The surface that this nanobody covers on ribonuclease VapC, from Pseudomonadota, is built mainly from helices. Leucine, valine, alanine, methionine and tryptophan supply its nonpolar parts, with polar and charged side chains alongside them. Structures and binding effects are both computed rather than measured, with each interface scored by a model.

Target sequence: MIALDSSALIALVQNEPEAQRIAERMAAAAKWLIGYPTELELHMVTAGKSNEAAARQVLHRLIGDAERISFDRVHLTAAQLAFDRFGKGRHPAALNYGDCMAYAVARVANCPLLYKGEDFARTDIRPVL

Starting nanobody: EVQLVESGGGVVQPGGSLRLSCAASGFTSVLDEMYWYRQAAGIERELIAAINWLGRADYVDSVKGRFTISRDNSENTMYLQMNSLRAEDTGLYYCARLQTSEDSPSVDEEDNISWGQGTLVTVSS

The two are predicted to dock like this:
Amino acid sequence: MIALDSSALIALVQNEPEAQRIAERMAAAAKWLIGYPTELELHMVTAGKSNEAAARQVLHRLIGDAERISFDRVHLTAAQLAFDRFGKGRHPAALNYGDCMAYAVARVANCPLLYKGEDFARTDIRPVL
Amino acid sequence: EVQLVESGGGVVQPGGSLRLSCAASGFTSVLDEMYWYRQAAGIERELIAAINWLGRADYVDSVKGRFTISRDNSENTMYLQMNSLRAEDTGLYYCARLQTSEDSPSVDEEDNISWGQGTLVTVSS
């Protein structure tokens, strides 16, 4: 079971060098979790580069099988703690709003987070890659 | 633009096996989905096998259990292993590739499908 961050999903959509490794890790995982805030972030980025209809088709193909996680009070607490410890302006990890949303899903589910880049690597979250 | 070339067709006896390949050249993505179609004489081209970007396969009932689709992204190649071949499997086999890229400006998904030229499979005594 893994949680998905937008950084990894954007790398797939944009065919970045990491795309093949990310696809392999997603294929190997029995279950994917994505927070609705992270899904919105992915939609906004994808639609901004093309159009809304294309974005919906790409999202359906990419994460159609993912379990959607609502952002409730338990996730808010986890996201606040992530910001307090690792937030932008507070820590070299410099987690932004979207990062804290993805962090919270992984923390509450107690599972690794699939991400790309350096920010989460400087935190205590378990990586998939 | 992607170009697709099928190979591996030929003449085989009933009960025999063949392995078809579909090599891609040009721009490809790990998110691309791939298909095998076949066309018997006088019949409309039919989808027989599909494989998504996760490697999950789907088949029509007439080939399920006998045919296996697979993909190798590092070689940009898709395969169709055909076992227990029957006379009704005779036909022209096409590969197709649905490309997905956010860099594509097209909103028409059919504009993103590329086809091979086909490879002939004949099952006869």
């Amino acid at each position: 079971m893994i949680a998905l961050d937008s950084s990894a999903l954007i790398a797939l959509v944009q065919n970045e060098p990491e795309a093949q490794r990310i696809a392999e890790r997603m294929a190997a995982a029995a279950k994917w979790l994505i927070g609705y805030p992270t899904e919105l972030e992915l939609h906004m980025v994808t639609a901004g580069k093309s159009n809304e209809a294309a974005a919906r088709q790409v999202l359906h193909r990419l994460i159609g099988d993912a379990e959607r996680i609502s952002f409730d009070r338990v996730h808010l607490t986890a996201a606040q703690l992530a910001f307090d410890r690792f937030g932008k302006g507070r820590h070299p990890a410099a987690l932004n709003y979207g990062d804290c949303m993805a962090y919270a899903v992984a923390r509450v589910a107690n599972c690794p987070l699939l991400y790309k880049g350096e920010d989460f690597a400087r935190t205590d979250i378990r990586p998939v890659l | 633009e992607v170009q697709l070339v099928e190979s591996g067709g030929g003449v085989v006896q009933p009960g025999g096996s063949l392995r078809l390949s579909c090599a891609a050249s040009g721009f490809t993505s790990v998110l691309d989905e791939m298909y095998w179609y076949r066309q018997a004489a006088g019949i409309e081209r039919e989808l027989i096998a599909a494989i998504n970007w996760l490697g999950r396969a789907d088949y029509v009932d007439s080939v399920k259990g006998r045919f296996t689709i697979s993909r190798d992204n590092s070689e940009n190649t898709m395969y169709l292993q055909m076992n227990s071949l029957r006379a009704e499997d005779t036909g022209l086999y096409y590969c197709a590739r649905l490309q997905t890229s956010e860099d594509s400006p097209s909103v028409d998904e059919e504009d993103n499908i590329s086809w091979g030229q086909g490879t002939l499979v004949t099952v006869s005594s």

Numbering runs sequentially along each chain and follows no antibody scheme. In the starting complex, Val30 and Leu31 of the binder's CDR1 loop rest on target Ala19 and Val13, respectively. In CDR2, Trp53 and Leu54 cover a patch that includes target Ala23, Met26, Trp32 and Leu62, while Arg56 pairs with target Asp65. CDR3 places Leu98 and Thr100 against target Arg61, and Glu102 against target Val13 and Lys49. Each mutant is made from, and compared with, the best design so far, called the reference.

The mutant E33P+A57T+T100V is predicted to leave binding about the same. Val100 gives up threonine's hydrogen bond to target Arg61 but still lies against that residue and also reaches Ala54 and Gln57. Binder Pro33 only grazes the arginine, and Thr57 has no lasting contact. Elsewhere, binder Asp32 gains a salt bridge and Asn73 loses a hydrogen bond, so gains and losses may cancel. The starting design remains the reference.

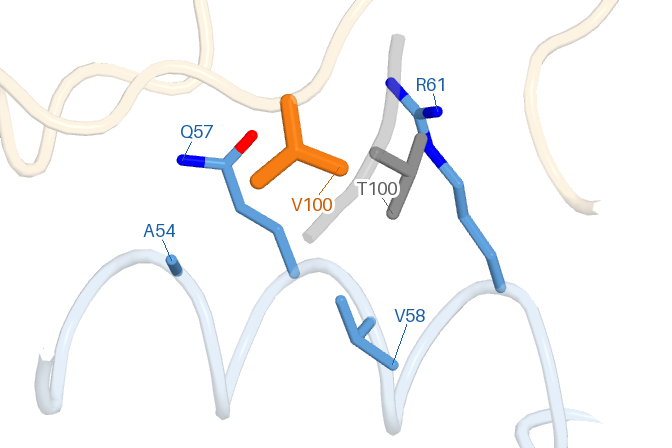
T100V near target Ala54, Gln57, Val58 and Arg61, with the old binder laid onto the new pose, the old side chain gray, the new one orange and target residues blue. Here and below, any dashes link polar atoms that lie close in one sampled model; a bond that most other predictions lack is treated as absent in the text.

S29F+E33D+E102D is expected to reduce affinity sharply. The mutations put a large ring beside target Asn15 and shorten two acidic side chains, including the one that reaches target Val13, Gln14 and Lys49. The model cannot place this mutant reliably, so contacts cannot identify the cause.

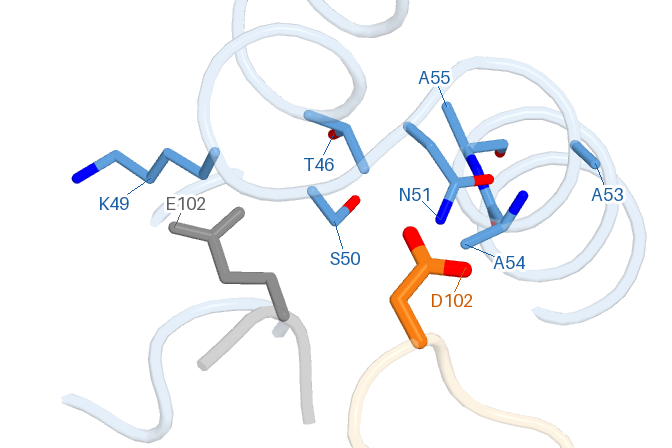
E102D, with the mutant laid onto the earlier pose, near target Thr46, Lys49, Ser50 and Ala54.

W53Y+E102L+D103F is predicted to improve binding and becomes the reference. Binder Leu102 nestles among target Val13, Thr46, Ser50, Ala54 and Val58, and its backbone hydrogen-bonds to Ser50. This largely uncharged site plausibly suits leucine better than a carboxylate, which is costly to remove from water. Phe103 meets target Gln14, where aspartate had no steady partner. Tyr53 covers less than tryptophan did, but retains target Ala23 and Leu62 and hydrogen-bonds to the latter's backbone. The gain belongs to the three mutations jointly.

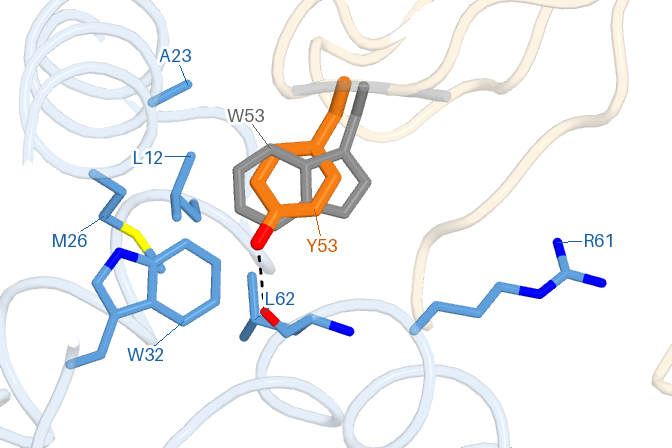
W53Y among target Leu12, Ala23, Met26, Trp32, Arg61 and Leu62.

By the score, Y53W+Q99H+F103D is level with the reference, and it is not adopted. The restored Trp53 regains target Leu12, Met26 and Trp32, Asp103 loses touch with the target, and His99 merely brushes target Arg61. Because two of the previous three mutations are undone without evident cost, the retained Leu102 is the likeliest source of that gain, although His99 clouds the comparison.

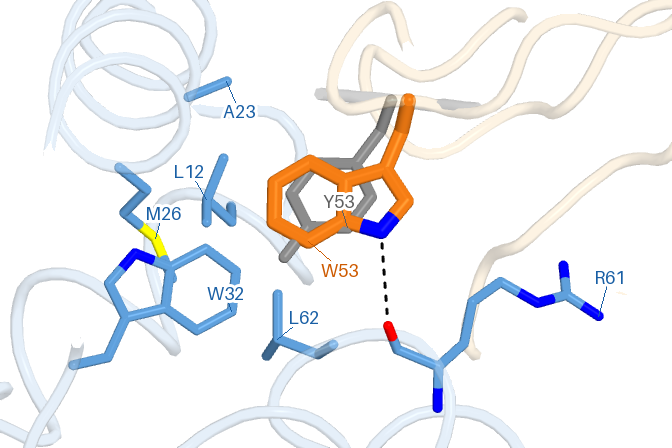
Y53W beside target Leu12, Ala23, Met26, Trp32, Arg61 and Leu62.

S29G+L31I+L102V is far inferior by the score, and no dependable pose emerges. In the reference, binder Leu31 lies on target Leu12 and Val13, and Leu102 also touches that valine. Isoleucine and valine branch closer to the backbone and may fit these sites poorly, while glycine may loosen CDR1. These possibilities cannot be separated here.

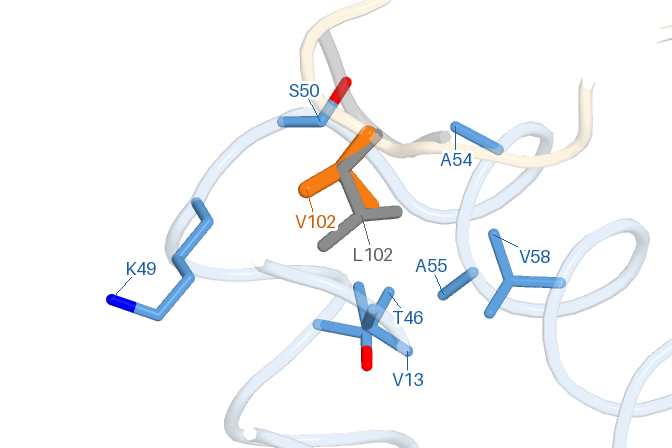
L102V among target Val13, Thr46, Lys49, Ser50, Ala54 and Val58.

With L54V+T100V, affinity is expected to be enhanced, and both mutations are carried forward. Val54 keeps leucine's contacts with target Met26, Ala27 and Trp32 using a smaller side chain. Val100 exchanges a hydrogen bond to target Arg61 for packing, which arginine's long hydrocarbon stem allows. Binder Leu31 now also reaches target Leu62, and Tyr53 reaches target Met26, suggesting a closer overall fit. T100V also appears in an earlier neutral mutant, but with different companions, so neither valine can claim sole credit.

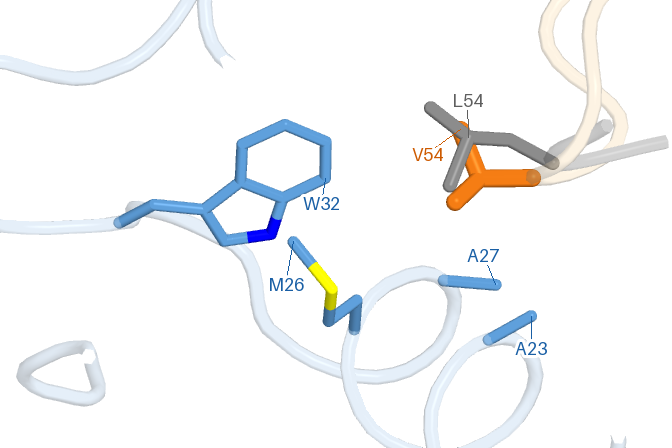
L54V against target Ala23, Met26, Ala27 and Trp32.

The pair L31V+L98H is predicted to impair binding. The shorter Val31 keeps target Leu12 and Leu62 but no longer reaches Val13, and binder Tyr53 parts from target Met26. His98 stays against target Arg61 and adds a hydrogen bond to it, as does binder Tyr35. The new polar contacts apparently fail to repay the lost nonpolar ones.

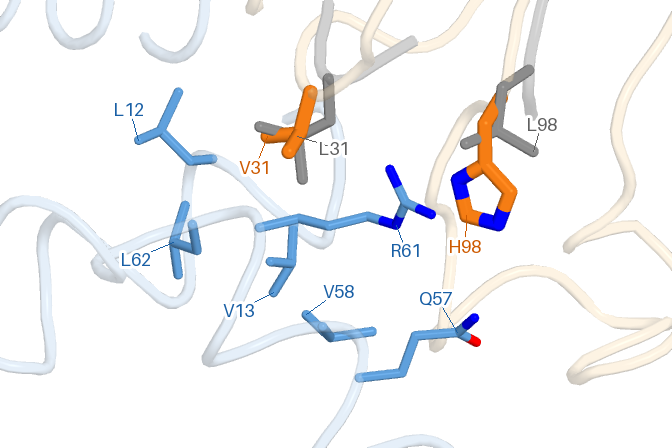
L31V+L98H with target Leu12, Val13, Val58, Arg61 and Leu62.

A large reduction in affinity is expected for Y35R+L102G+E109R. Gly102 forms a backbone hydrogen bond with target Val13 but forfeits all of leucine's packing, while binder Phe103 picks up target Val13 and Thr46. Neither new arginine finds a steady partner, and the salt bridges from binder Glu33 and Glu109 to target Arg61 both disappear. Lost packing and added positive charge near that arginine could each contribute.

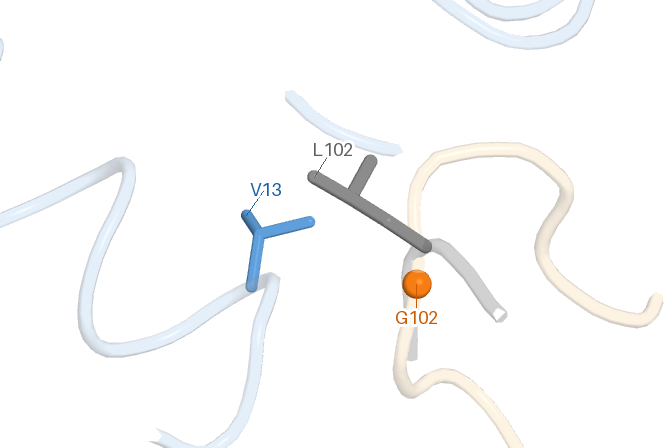
L102G beside target Val13, with the old binder laid onto the new pose.

F103K alone is predicted to impair binding severely. In the current reference, the Phe103 ring lies on target Lys49 and Ser50. Lysine only skims target Asn51, and binder Leu31 loses target Val13. Since a mutant carrying Asp103 scores level with its own reference, loss of the ring is probably not the whole explanation. A positive charge near target Lys49 may be particularly unwelcome.

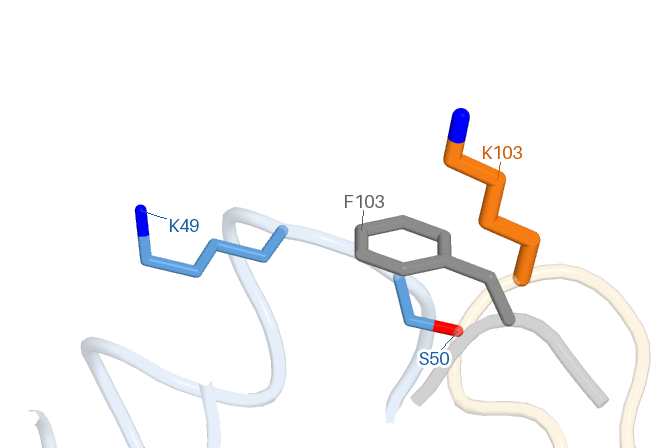
F103K next to target Lys49 and Ser50.

E33Q+Y35Q+L98Y is inferior by the score. Binder Gln33 offers target Arg61 a neutral hydrogen bond in place of a salt bridge, Gln35 loses tyrosine's faint contact with it, and Tyr98 rests on it as leucine did. The backbone bond from binder Val107 to target Gln57 also goes. Weaker charge pairing is a reasonable explanation, though no mutation is isolated.

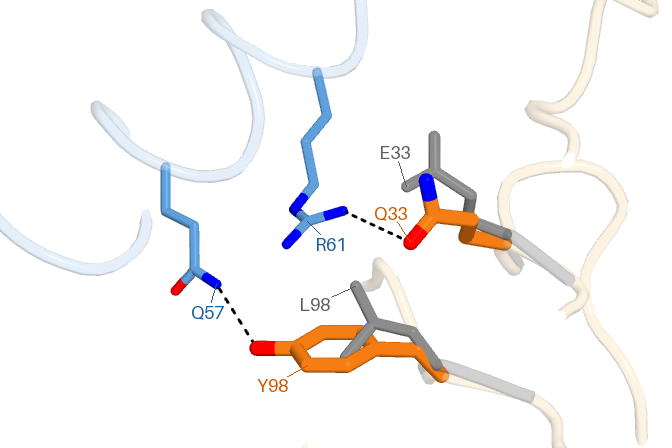
L98Y and E33Q near target Gln57 and Arg61.

For V30K+S101W+E109D, the prediction is greatly impaired binding. Where Val30 sits against target Ala19 and Gln20, lysine makes only glancing contact. Trp101, for all its bulk, engages target Val58 no more than serine does, and Asp109 preserves the salt bridge to target Arg61. Binder Leu31 loses target Leu12 and Tyr53 loses target Met26, which suggests that the disturbance spreads into the nonpolar patch.

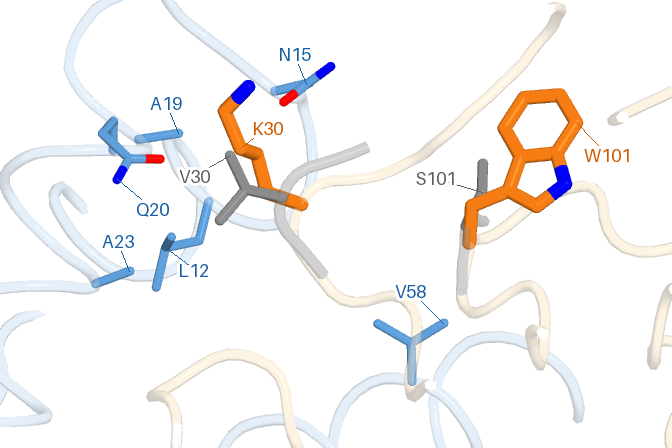
V30K and S101W with target Asn15, Ala19, Gln20 and Val58.

G55R alone is expected to enhance affinity, and this mutant becomes the reference. Glycine at this CDR2 position has no steady contact, whereas arginine reaches target Glu24 and forms a salt bridge. No other contact changes, so the likely benefit is a new charge pair added without sacrificing existing packing.

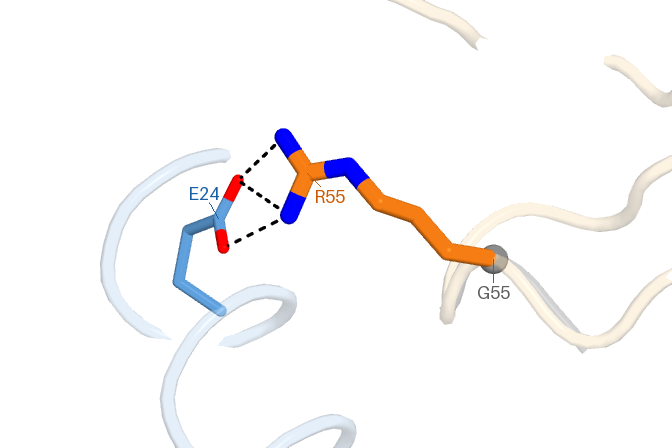
G55R and target Glu24.

R56G+V107L scores as inferior to the new reference. Gly56 abandons the salt bridge to target Asp65 and scarcely meets target Ala27. Leu107 keeps the backbone bond to target Gln57 and adds packing on Ala53 and Ala54. Contacts also shift in CDR1 and CDR2, where Leu31 loses target Leu62. The missing charge pair may outweigh the extra nonpolar contact.

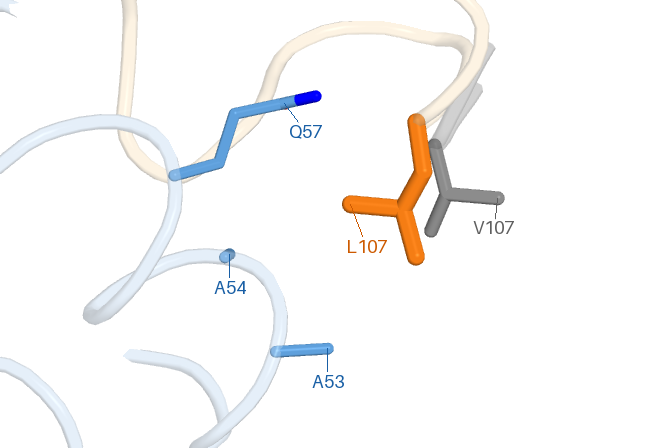
V107L beside target Ala53, Ala54 and Gln57.

E33D+L98D+V107T is predicted to impair binding substantially. Both new aspartates form salt bridges with target Arg61, but binder Glu109 loses its own. Thr107 drops the backbone bond to target Gln57, and Phe103 leaves target Lys49. An additional acid seems to compete for an arginine that already has partners, while removing the leucine that lay against it.

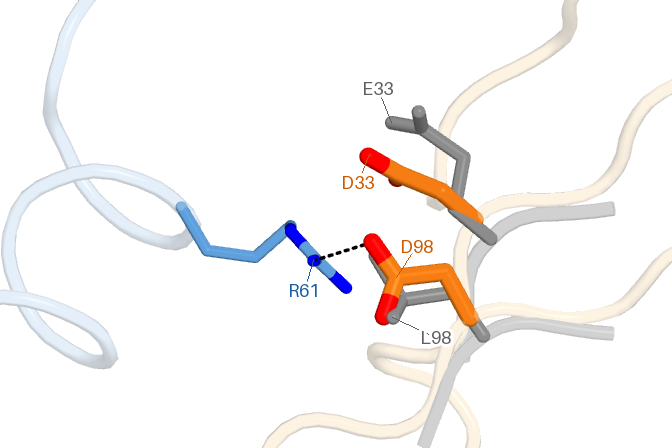
E33D and L98D around target Arg61.

The single mutation S29N is far inferior by the score. Asparagine presses against target Asn15, which serine hardly touches, but backbone hydrogen bonds are lost between binder Thr28 and target Asn15 and between binder Val107 and target Gln57. The larger side chain may displace CDR1, although these contacts do not fully explain so large an effect.

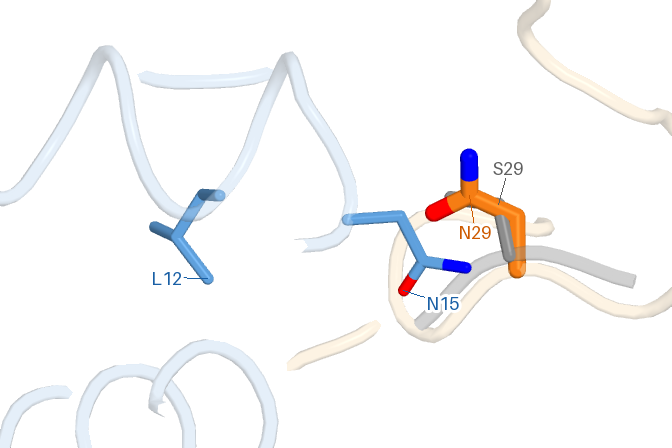
S29N near target Leu12 and Asn15.

L31Y+Y53G+R56L is expected to reduce affinity greatly, and its position on the target is uncertain. The mutations enlarge the side chain that fits against target Leu12, Val13 and Leu62, delete the ring covering target Ala23 and Met26, and remove the partner of target Asp65. Any of these could be responsible.

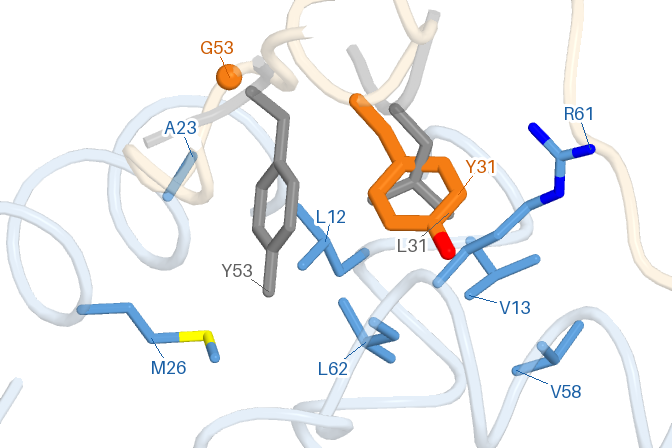
L31Y and Y53G among target Leu12, Val13, Ala23, Met26 and Leu62.

The best design overall is therefore W53Y+L54V+G55R+T100V+E102L+D103F. It is far superior to the starting nanobody by the score, and its interface is predicted with confidence.

Final sequence: EVQLVESGGGVVQPGGSLRLSCAASGFTSVLDEMYWYRQAAGIERELIAAINYVRRADYVDSVKGRFTISRDNSENTMYLQMNSLRAEDTGLYYCARLQVSLFSPSVDEEDNISWGQGTLVTVSS

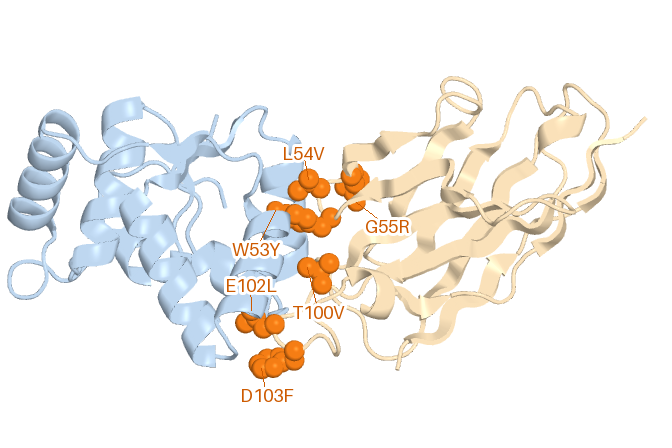
The final complex, with the target pale blue, the binder pale orange and side chains that differ from the start shown as orange spheres.

Against this target, the predictions favor closely fitted nonpolar side chains from all three loops. In CDR1, Val30 covers target Ala19 and Gln20, and Leu31 spans target Leu12, Val13 and Leu62. In CDR2, an aromatic residue at 53, apparently either tyrosine or tryptophan, joins Val54 on the patch around target Met26. In CDR3, Val100 rests on target Val58 and Arg61, Leu102 fills the site between target Val13, Thr46 and Val58, and Phe103 lies over target Lys49 and Ser50.

They also favor complementary charges around this packing: binder Arg55 and Arg56 for target Glu24 and Asp65, and binder Glu33 and Glu109, with a nonpolar Leu98 alongside, for target Arg61. The backbone hydrogen bonds of binder Thr28 and Val107 appear worth preserving. The clearest things to avoid are lysine at 103 and asparagine at 29. Combined mutants also argue, less directly, against reshaping Leu31 or Leu102, putting a charge at 30, removing established salt bridges, or crowding target Arg61 with further charged residues.